Client: An aspartate on a helix of the bacterial cell division protein ZapA meets a run of backbone hydrogen bonds from my antibody Fv. What does the site around it want?

ZapA: MSREGVKVVIMDRQFTVACKKNEQDDLLDAAAHLDKQLRVVQAQSKVVGLEHCAIITALNLSNELLQLRRSSQVPGDLNARLQALTARVEKAVSRNQSDETA

Starting Fv: VH: QVQLLESGGKLVKPGGSLRLSCAASGFAFSDYAMIWIRQAPGKGLEWISYIGRFGFRTIYADSLMGRFTISRDNAKNSLYLQMNSLRTEDTAVYYCARDYTGEDDDGIEARYIDHWGQGTLVTVSS VL: DIVMTQSPLSLPVTPGEPASISCRSSQSLVDSNGDSDLEWYLQKPGQSPQLLIYLASKRYSGVPDRFSGSGSGTDFTLKISRVEAEDAGVYYCMQSLQDPHTFGGGTKVEIK

Predicted structure:
């Protein structure tokens, strides 16, 4: 089991990240996603600094992650969760923002 | 039972555009990277495009000269290839294929193309 | 791009006899794990390709054990110990080490 440096390009800057062979494609896919989000924030921001765009993007992604974790706290046992979630969807699922999106 | 079914191949004139689709079923489509491979009549296979499972990373063979765009819609279990500025040398059967990356039964990290569609024929001719 | 060269281009074989197909890459296919990222695919007449071998020598699920792959680095061989009628078709090697992935030109196995 070997790790190797993978070149990742984000906002035209190159970084090297160590990862396993089987993780490389997902890492590169994640890097492409981050690059897209950074460019969206840069295009929408009145501040043009890369550090500012990176911080805003990181905050947005961190918020999305925490919201995703909150919605995945639907009770354990995935089968019972889908059935309970289906039953609870009538009463619990609300795009009122606790949600969900994903 | 994994199934990949390409559609959209037809006769088009040089300079034209065409969009191919690939409908996937029998597996969790969003867990897999996908590729397009083409085969000109009587010729060999050419790996031409790749898209990561989340749809952000894309790769193209240099031979495409930037004329093709791969995309996917994971909600519809569908893969697409937009082909623009078509040339006679783009005449081929186009295959949609599933790109596996993971461990094999022995725990060894592996990557391979384990399922292919039936192909759809694109003919570029005057 | 890594160039993959196959030989022979055509291989007529009597049923029951062995067959051997060669594939050579323009540069080493050894990955960070020390494995060679080389695959073999078979395209039977009128069909889509199917995976036979990955990592140069590992058989994909369901592939008969008469198929074996060997080699590492730049020189690879696919052997069929006793060719059957259903083995007719075009065999392609492909490297998956470097993007874009590239195929060999193919070897057509014909049953005499």
């Amino acid at each position: 089991m070997s790790r190797e440096g993978v070149k990742v390009v984000i906002m035209d800057r190159q970084f090297t990240v160590a990862c396993k062979k089987n993780e490389q494609d997902d890492l590169l896919d994640a890097a492409a996603h981050l690059d897209k989000q950074l460019r969206v924030v840069q295009a929408q921001s009145k501040v043009v600094g890369l550090e500012h765009c990176a911080i805003i993007t990181a905050l947005n992604l961190s918020n999305e992650l925490l919201q995703l974790r909150r919605s995945s706290q639907v009770p354990g046992d995935l089968n019972a969760r889908l059935q309970a979630l289906t039953a609870r969807v009538e009463k619990a699922v609300s795009r009122n923002q606790s949600d969900e999106t994903a | 039972q994994v199934q990949l079914l390409e559609s959209g191949g037809k006769l088009v004139k040089p300079g034209g555009s065409l969009r191919l689709s690939c409908a996937a079923s029998g597996f969790a489509f969003s867990d897999y990277a996908m590729i397009w491979i083409r085969q000109a009549p009587g010729k060999g296979l050419e790996w031409i495009s790749y898209i990561g499972r989340f749809g952000f990373r894309t790769i193209y063979a240099d031979s495409l000269m930037g004329r093709f765009t791969i995309s996917r819609d994971n909600a519809k279990n569908s893969l697409y290839l937009q082909m623009n500025s078509l040339r006679t040398e783009d005449t081929a059967v186009y295959y949609c294929a599933r790109d596996y990356t993971g461990e094999d039964d022995d725990g060894i990290e592996a990557r391979y193309i384990d399922h292919w569609g039936q192909g759809t024929l694109v003919t570029v001719s005057s | 791009d890594i160039v993959m060269t196959q030989s022979p281009l055509s291989l007529p074989v009597t049923p029951g006899e062995p067959a051997s197909i060669s594939c050579r890459s323009s540069q080493s296919l050894v990955d960070s794990n020390g494995d060679s990222d080389l695959e073999w695919y078979l395209q039977k007449p009128g069909q889509s390709p199917q995976l036979l071998i990955y990592l140069a020598s590992k058989r994909y699920s369901g592939v008969p054990d008469r198929f074996s792959g060997s080699g590492s680095g730049t020189d690879f061989t696919l052997k069929i110990s006793r060719v059957e009628a259903e083995d007719a078709g075009v065999y392609y090697c492909m490297q998956s080490l470097q993007d874009p992935h590239t195929f060999g030109g193919g070897t057509k196995v014909e049953i005499k």

Consultant: That is ZapA's D29, held by heavy-chain CDR-H2 and neighbored by the acidic D25 and D26. CDR-H3 reaches ZapA's K21, N22 and D25, while light-chain CDR-L1 meets S2, E4 and K21. Every structure and binding outcome here is a computer prediction, not a measurement. Numbering runs sequentially along each chain, without an antibody scheme, and residues with no chain label are ZapA's.

Client: Heavy-chain R57 forms a salt bridge with D25 and touches L28 and D29; light-chain L97 has no steady contact. True or false: heavy-chain R57Y with light-chain L97R weakens binding.

Consultant: False, predicted binding strengthens, and this design becomes the current lead. The tyrosine gives up the salt bridge but keeps the L28 and D29 contacts, while the new arginine pairs with E4. That added charge pair may outweigh the lost one, though neither substitution is tested alone.

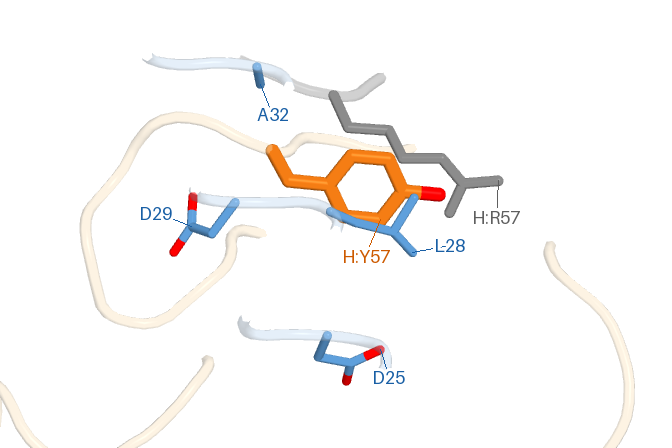
Heavy-chain R57Y beside D25, L28, D29 and A32, with the old side chain gray, the new one orange and ZapA's residues blue. Each close-up shows one of several predicted models, with close polar atoms joined by dashes; the text counts only contacts that most of the models share.

Client: Heavy-chain F56 lies against D29, A32, H33 and K36, heavy-chain E103 grazes N22, heavy-chain R111 pairs with D25, and light-chain N33 brushes M1, S2 and K21. How do heavy-chain F56Y, E103D and R111N with light-chain N33D affect recognition?

Consultant: Predicted recognition suffers greatly. The tyrosine preserves the ring's contacts and heavy-chain D103 hydrogen-bonds to N22, but heavy-chain N111 lets go of D25. Losing that salt bridge is the likeliest cause.

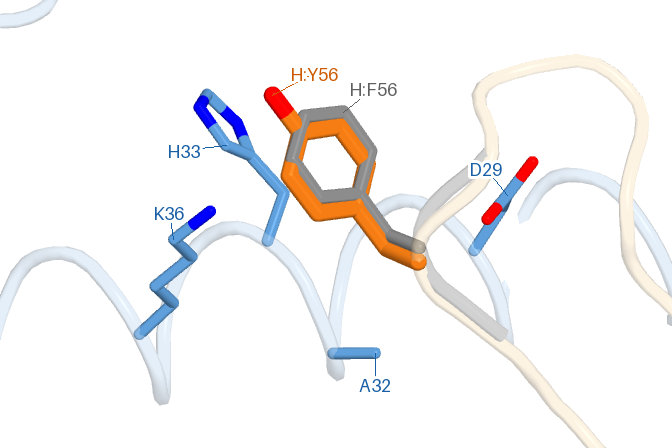
Heavy-chain F56Y beside ZapA's D29, A32, H33 and K36.

Client: Heavy-chain R53 pairs with D26 and bonds to D29 through its backbone, while heavy-chain R111 pairs with D25. Would heavy-chain R53P and R111K help or hurt?

Consultant: Hurt badly, by prediction. No reliable pose emerges, so contacts cannot explain it. Lysine keeps its position's charge, but proline has neither a charge nor a backbone NH, which could matter beside two aspartates.

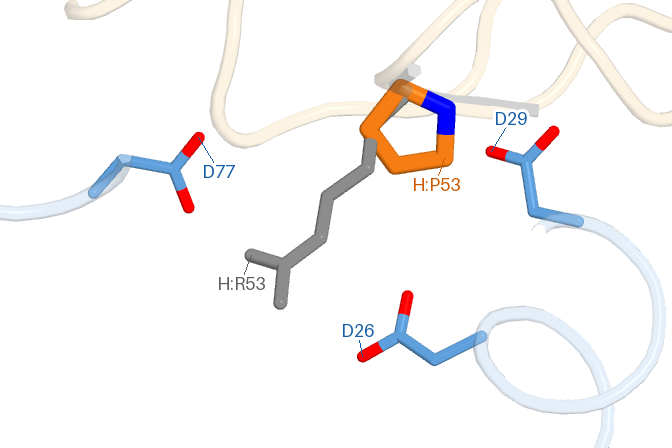
Heavy-chain R53P, overlaid on the earlier pose, with ZapA's D26 and D29.

Client: The backbone of heavy-chain G102 bonds to N22, and light-chain D37 pairs with K21. True or false: heavy-chain G102P with light-chain D37Y weakens binding.

Consultant: True, predicted binding is far weaker, and the Fv's placement is uncertain. Proline may distort CDR-H3, and tyrosine cannot supply a countercharge to K21.

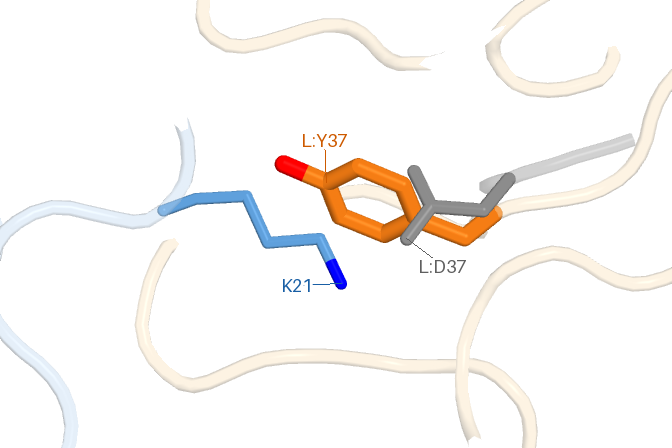
Light-chain D37Y with ZapA's K21.

Client: Heavy-chain G55 skims D29, and heavy-chain E109 touches M1, K21 and N22. I wonder what heavy-chain G55Y and E109Y do to recognition.

Consultant: Modelled recognition suffers severely. Two bulky rings might crowd their loops, but without a dependable pose that remains a guess.

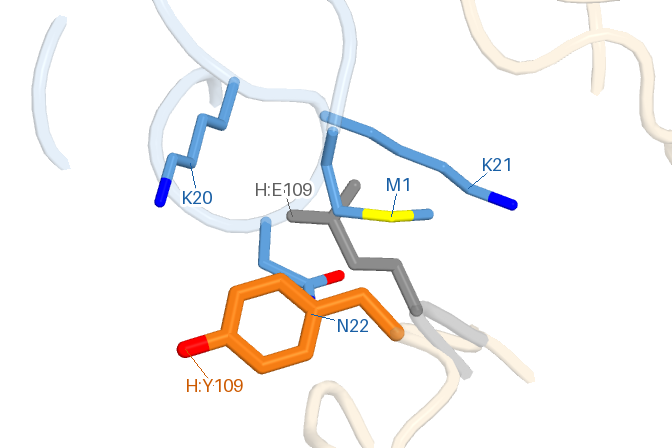
Heavy-chain E109Y, overlaid on the earlier pose, with ZapA's M1, K21 and N22.

Client: Heavy-chain E103 only grazes N22, and heavy-chain I108 has no lasting contact. Would heavy-chain E103D and I108D help or hurt?

Consultant: Help, the predictions say, and both join the current lead. Heavy-chain D103 hydrogen-bonds to N22, perhaps because its shorter side chain places the carboxylate better. Heavy-chain D108 still has no partner, so contacts don't explain any share it has in the gain.

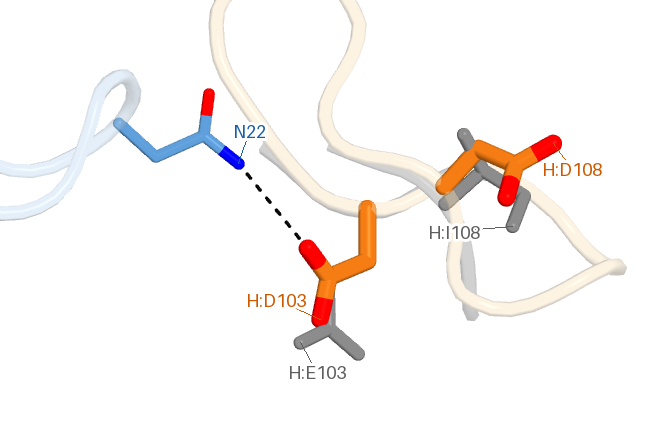
Heavy-chain E103D and I108D with ZapA's N22.

Client: Heavy-chain F54, F56 and Y57 hold D29 with their backbones and cover the helix from L28 to K36; heavy-chain D99 sits near the like-charged D25. True or false: heavy-chain F54R, F56A, Y57N and D99Y weaken binding.

Consultant: True, it is predicted to weaken. The arginine pairs with D29, the asparagine bonds to D25, and the repulsion at D25 goes. However, CDR-H2 loses its backbone bonds to D29 and its packing against A32, H33 and K36. The new polar contacts apparently cannot replace that fit.

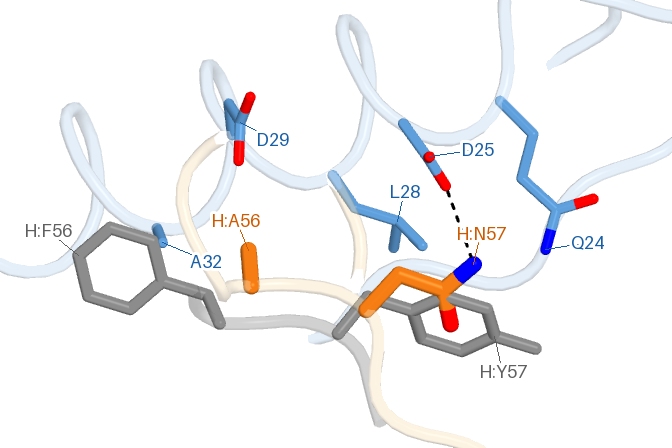
Heavy-chain F56A and Y57N near ZapA's D25, L28 and D29, with the old binder overlaid on the new pose.

Client: Heavy-chain E109 bonds to K21 and N22, while light-chain S32 bonds to S2 and touches E4. How does recognition respond to heavy-chain E109Y with light-chain S32Y?

Consultant: It falls sharply in the prediction, leaving no trustworthy pose to interpret. Possibly the rings fit poorly where slimmer polar residues meet ZapA.

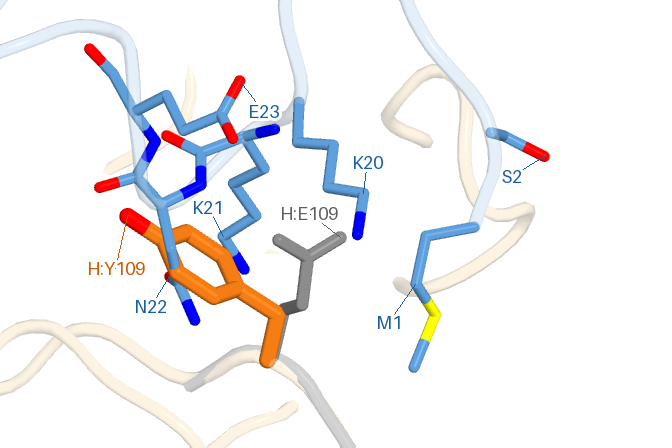
Heavy-chain E109Y, overlaid on the earlier pose, with ZapA's M1, S2, K21 and N22.

Client: Heavy-chain A33 and light-chain D99 lack steady contacts, heavy-chain G107 brushes M1, and heavy-chain E109 holds K21 and N22. Would heavy-chain A33Q, G107D and E109D with light-chain D99K help or hurt?

Consultant: They are predicted to help, and all four enter the current lead. Light-chain K99 forms a salt bridge with D25, and heavy-chain Q33 rests against the same residue. Heavy-chain D109 keeps K21, although it and heavy-chain D103 release N22; heavy-chain D107 has no steady partner. Turning an acid into a base near D25 plausibly contributes, but the design doesn't isolate it.

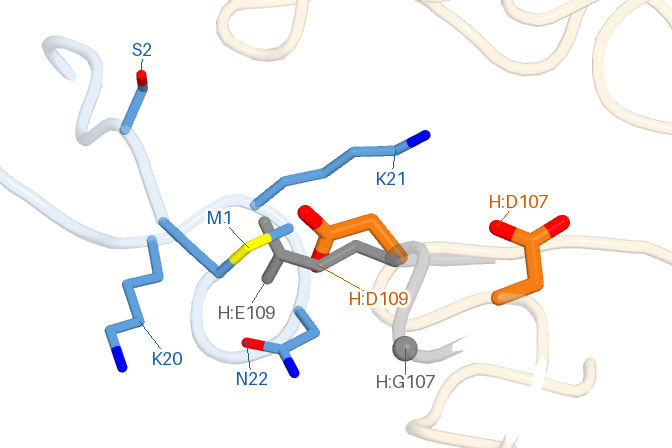
Heavy-chain E109D and G107D with ZapA's M1, K21 and N22.

Client: Heavy-chain G55 skims D29, and heavy-chain F56 spans D29, A32, H33 and K36. True or false: heavy-chain G55Y and F56S weaken binding.

Consultant: True, expected binding drops. Serine keeps the backbone bond and touches A32 and H33, but no longer packs against D29 or K36, which the tyrosine hardly reaches. A ring next door seems a poor replacement.

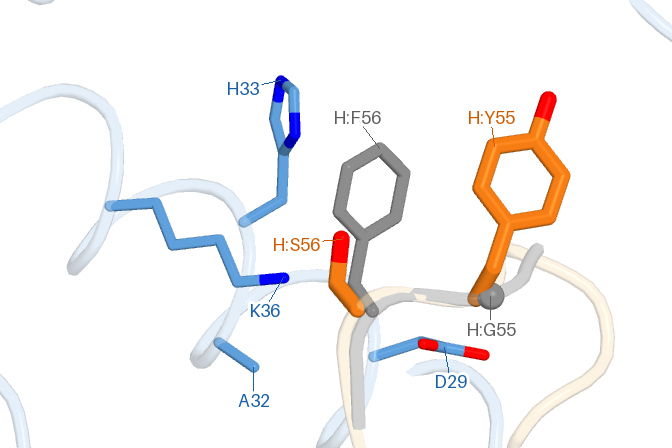
Heavy-chain F56S and G55Y near ZapA's D29, A32, H33 and K36, with the old binder overlaid on the new pose.

Client: Can you help me understand recognition when heavy-chain G55Y, at the edge of D29, comes with heavy-chain R111Y, replacing a salt-bridge partner of D25?

Consultant: Predicted recognition suffers greatly. Heavy-chain Y111 lies against D25 and bonds to the backbone of K21, but carries no charge, while heavy-chain Y55 stays marginal. This again suggests that D25 favors a positive partner, though the glycine's replacement may cost something too.

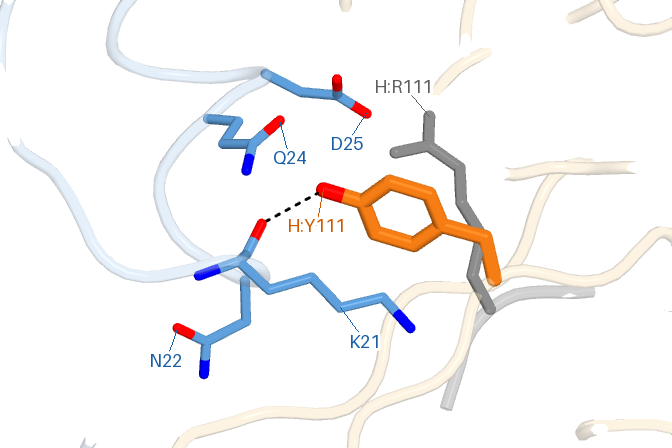
Heavy-chain R111Y beside ZapA's K21, N22, Q24 and D25.

Client: Heavy-chain R53 pairs with D26, and light-chain R97 with E4. Would heavy-chain R53H and light-chain R97F help or hurt?

Consultant: Hurt, by a large predicted margin. Histidine hydrogen-bonds to D26 and retains the backbone bond to D29, while phenylalanine loses E4. Both salt bridges vanish, and a mostly neutral histidine probably compensates poorly.

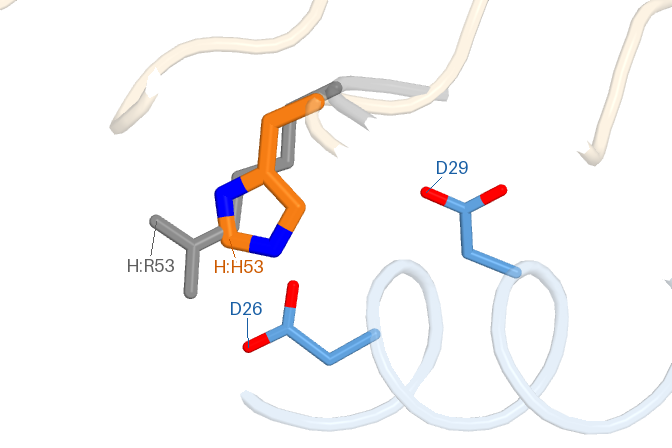
Heavy-chain R53H beside ZapA's D26 and D29.

Client: Heavy-chain G52 and G55 brush D29, heavy-chain F56 covers the helix out to K36, and light-chain D37 pairs with K21. True or false: heavy-chain G52L, G55A and F56V with light-chain D37E weaken binding.

Consultant: True, computed binding is much weaker. Glutamate preserves the K21 pairing and leucine presses against D25, L28 and D29, but heavy-chain Q33 and Y50 lose their contacts with D25, and valine falls short of K36. Added bulk may disturb the D25 contacts while the smaller valine covers less helix.

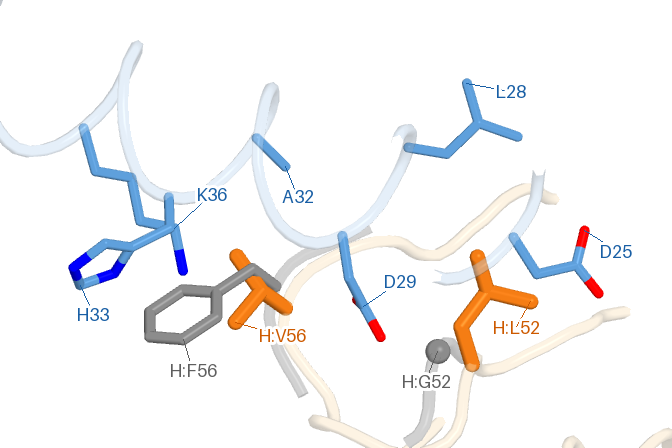
Heavy-chain F56V and G52L with ZapA's D25, L28, D29, A32, H33 and K36.

Client: Heavy-chain D109 touches K21 and bonds to it through the backbone; light-chain D31 forms a salt bridge with it. What do heavy-chain D109S and light-chain D31S mean for recognition?

Consultant: It looks essentially the same in the prediction, so the current lead stays. Light-chain S31 still touches K21, and heavy-chain S109 adds a side-chain hydrogen bond to it. That bond, with light-chain D37 still supplying charge, may offset the lost salt bridge.

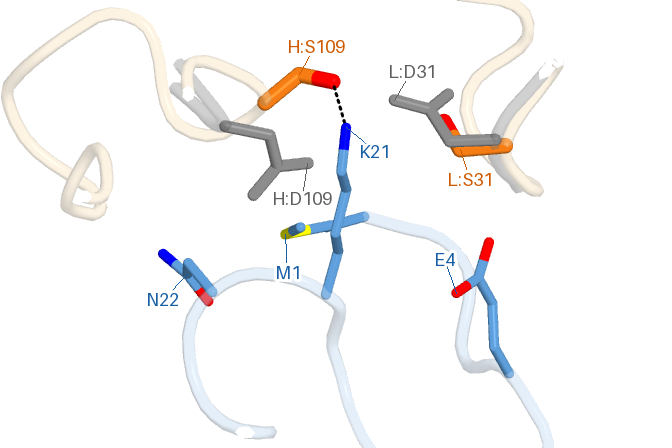
Heavy-chain D109S and light-chain D31S with ZapA's M1, E4, K21 and N22.

Client: Heavy-chain Y50 hydrogen-bonds to D25, and heavy-chain D109 rests on K21. Would heavy-chain Y50R and D109Y help or hurt?

Consultant: Hurt, as modelled. Arginine gains a salt bridge with D25 and tyrosine touches M1 and N22, yet heavy-chain F56 loses K36 and heavy-chain Y57 loses A32. The new residues may shift the Fv on the helix, so another charge pair is no guarantee of improvement.

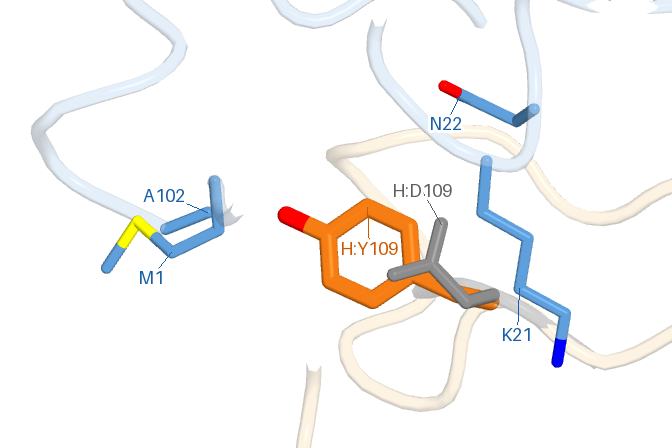
Heavy-chain D109Y near ZapA's M1, K21 and N22, with the old binder overlaid on the new pose.

Client: Heavy-chain G52 grazes D29, heavy-chain F54 lies against it, heavy-chain D108 has no steady partner, and heavy-chain D109 meets K21. True or false: heavy-chain G52D, F54M, D108G and D109S weaken binding.

Consultant: True, predicted binding falls steeply. Heavy-chain D52 puts a negative charge against D25 and D29, making repulsion the main suspect. Methionine and serine keep their backbone bonds but lose packing, the glycine makes only glancing contact, and heavy-chain R53 loses its bond to D29.

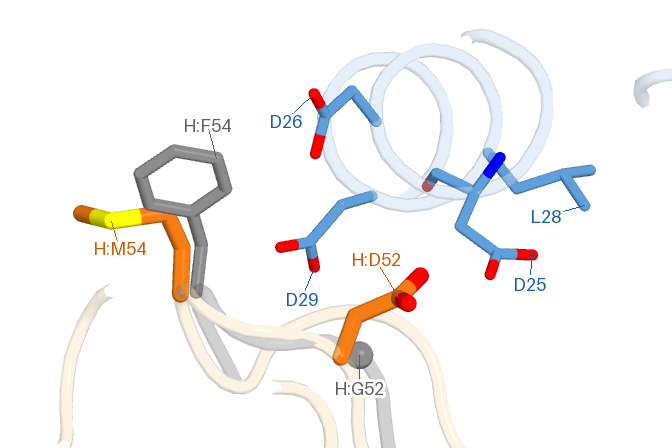
Heavy-chain G52D and F54M beside ZapA's D25, D26, L28 and D29.

Client: Heavy-chain F54 and F56 hold D29, heavy-chain D109 meets K21, and light-chain N33 bonds to the backbone of S2. I wonder how heavy-chain F54T, F56K and D109E with light-chain N33D affect recognition.

Consultant: It is predicted to suffer greatly. Threonine, glutamate and aspartate add hydrogen bonds to D29, K21 and S2 respectively. But heavy-chain K56 loses A32 and the backbone bond to D29, and approaches the like-charged K36. This end of the site probably disfavors positive charge.

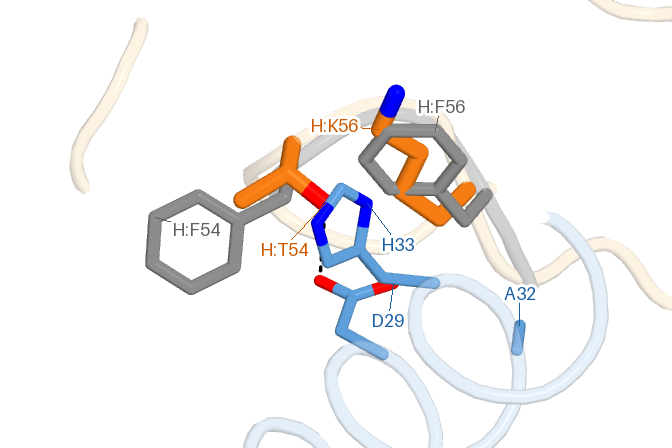
Heavy-chain F56K and F54T near ZapA's D29, A32 and H33, with the old binder overlaid on the new pose.

Client: Which design comes out best overall?

Consultant: The one carrying heavy-chain A33Q, R57Y, E103D, G107D, I108D and E109D with light-chain L97R and D99K. Its predicted binding is far better than the starting Fv's, and its interface is modelled with confidence.

Its sequence: VH: QVQLLESGGKLVKPGGSLRLSCAASGFAFSDYQMIWIRQAPGKGLEWISYIGRFGFYTIYADSLMGRFTISRDNAKNSLYLQMNSLRTEDTAVYYCARDYTGDDDDDDDARYIDHWGQGTLVTVSS VL: DIVMTQSPLSLPVTPGEPASISCRSSQSLVDSNGDSDLEWYLQKPGQSPQLLIYLASKRYSGVPDRFSGSGSGTDFTLKISRVEAEDAGVYYCMQSRQKPHTFGGGTKVEIK

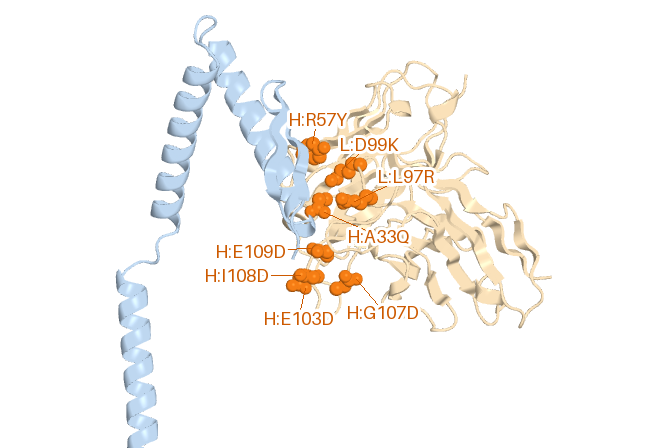
The final complex, with ZapA pale blue, the Fv pale orange and side chains that differ from the start as orange spheres.

Client: So what does ZapA want from a binder?

Consultant: The predictions favor well-placed positive partners for its acids: heavy-chain R111 and light-chain K99 for D25, heavy-chain R53 for D26, and light-chain R97 for E4. Neutral, polar heavy-chain Q33 and Y50 help surround D25. They also favor aromatic heavy-chain F54, F56 and Y57, whose backbones hold D29 while their rings cover the helix. Around K21, they favor an acid at light-chain 37 and tolerate aspartate or serine at heavy-chain 109 and light-chain 31.

They disfavor losing those arginines, putting bulk or acid at heavy-chain 52, enlarging heavy-chain 55, placing small or positive residues at heavy-chain 56, using tyrosine at heavy-chain 109, and introducing proline where the backbone bonds to ZapA. Because every design combines substitutions, each single-position preference remains an inference.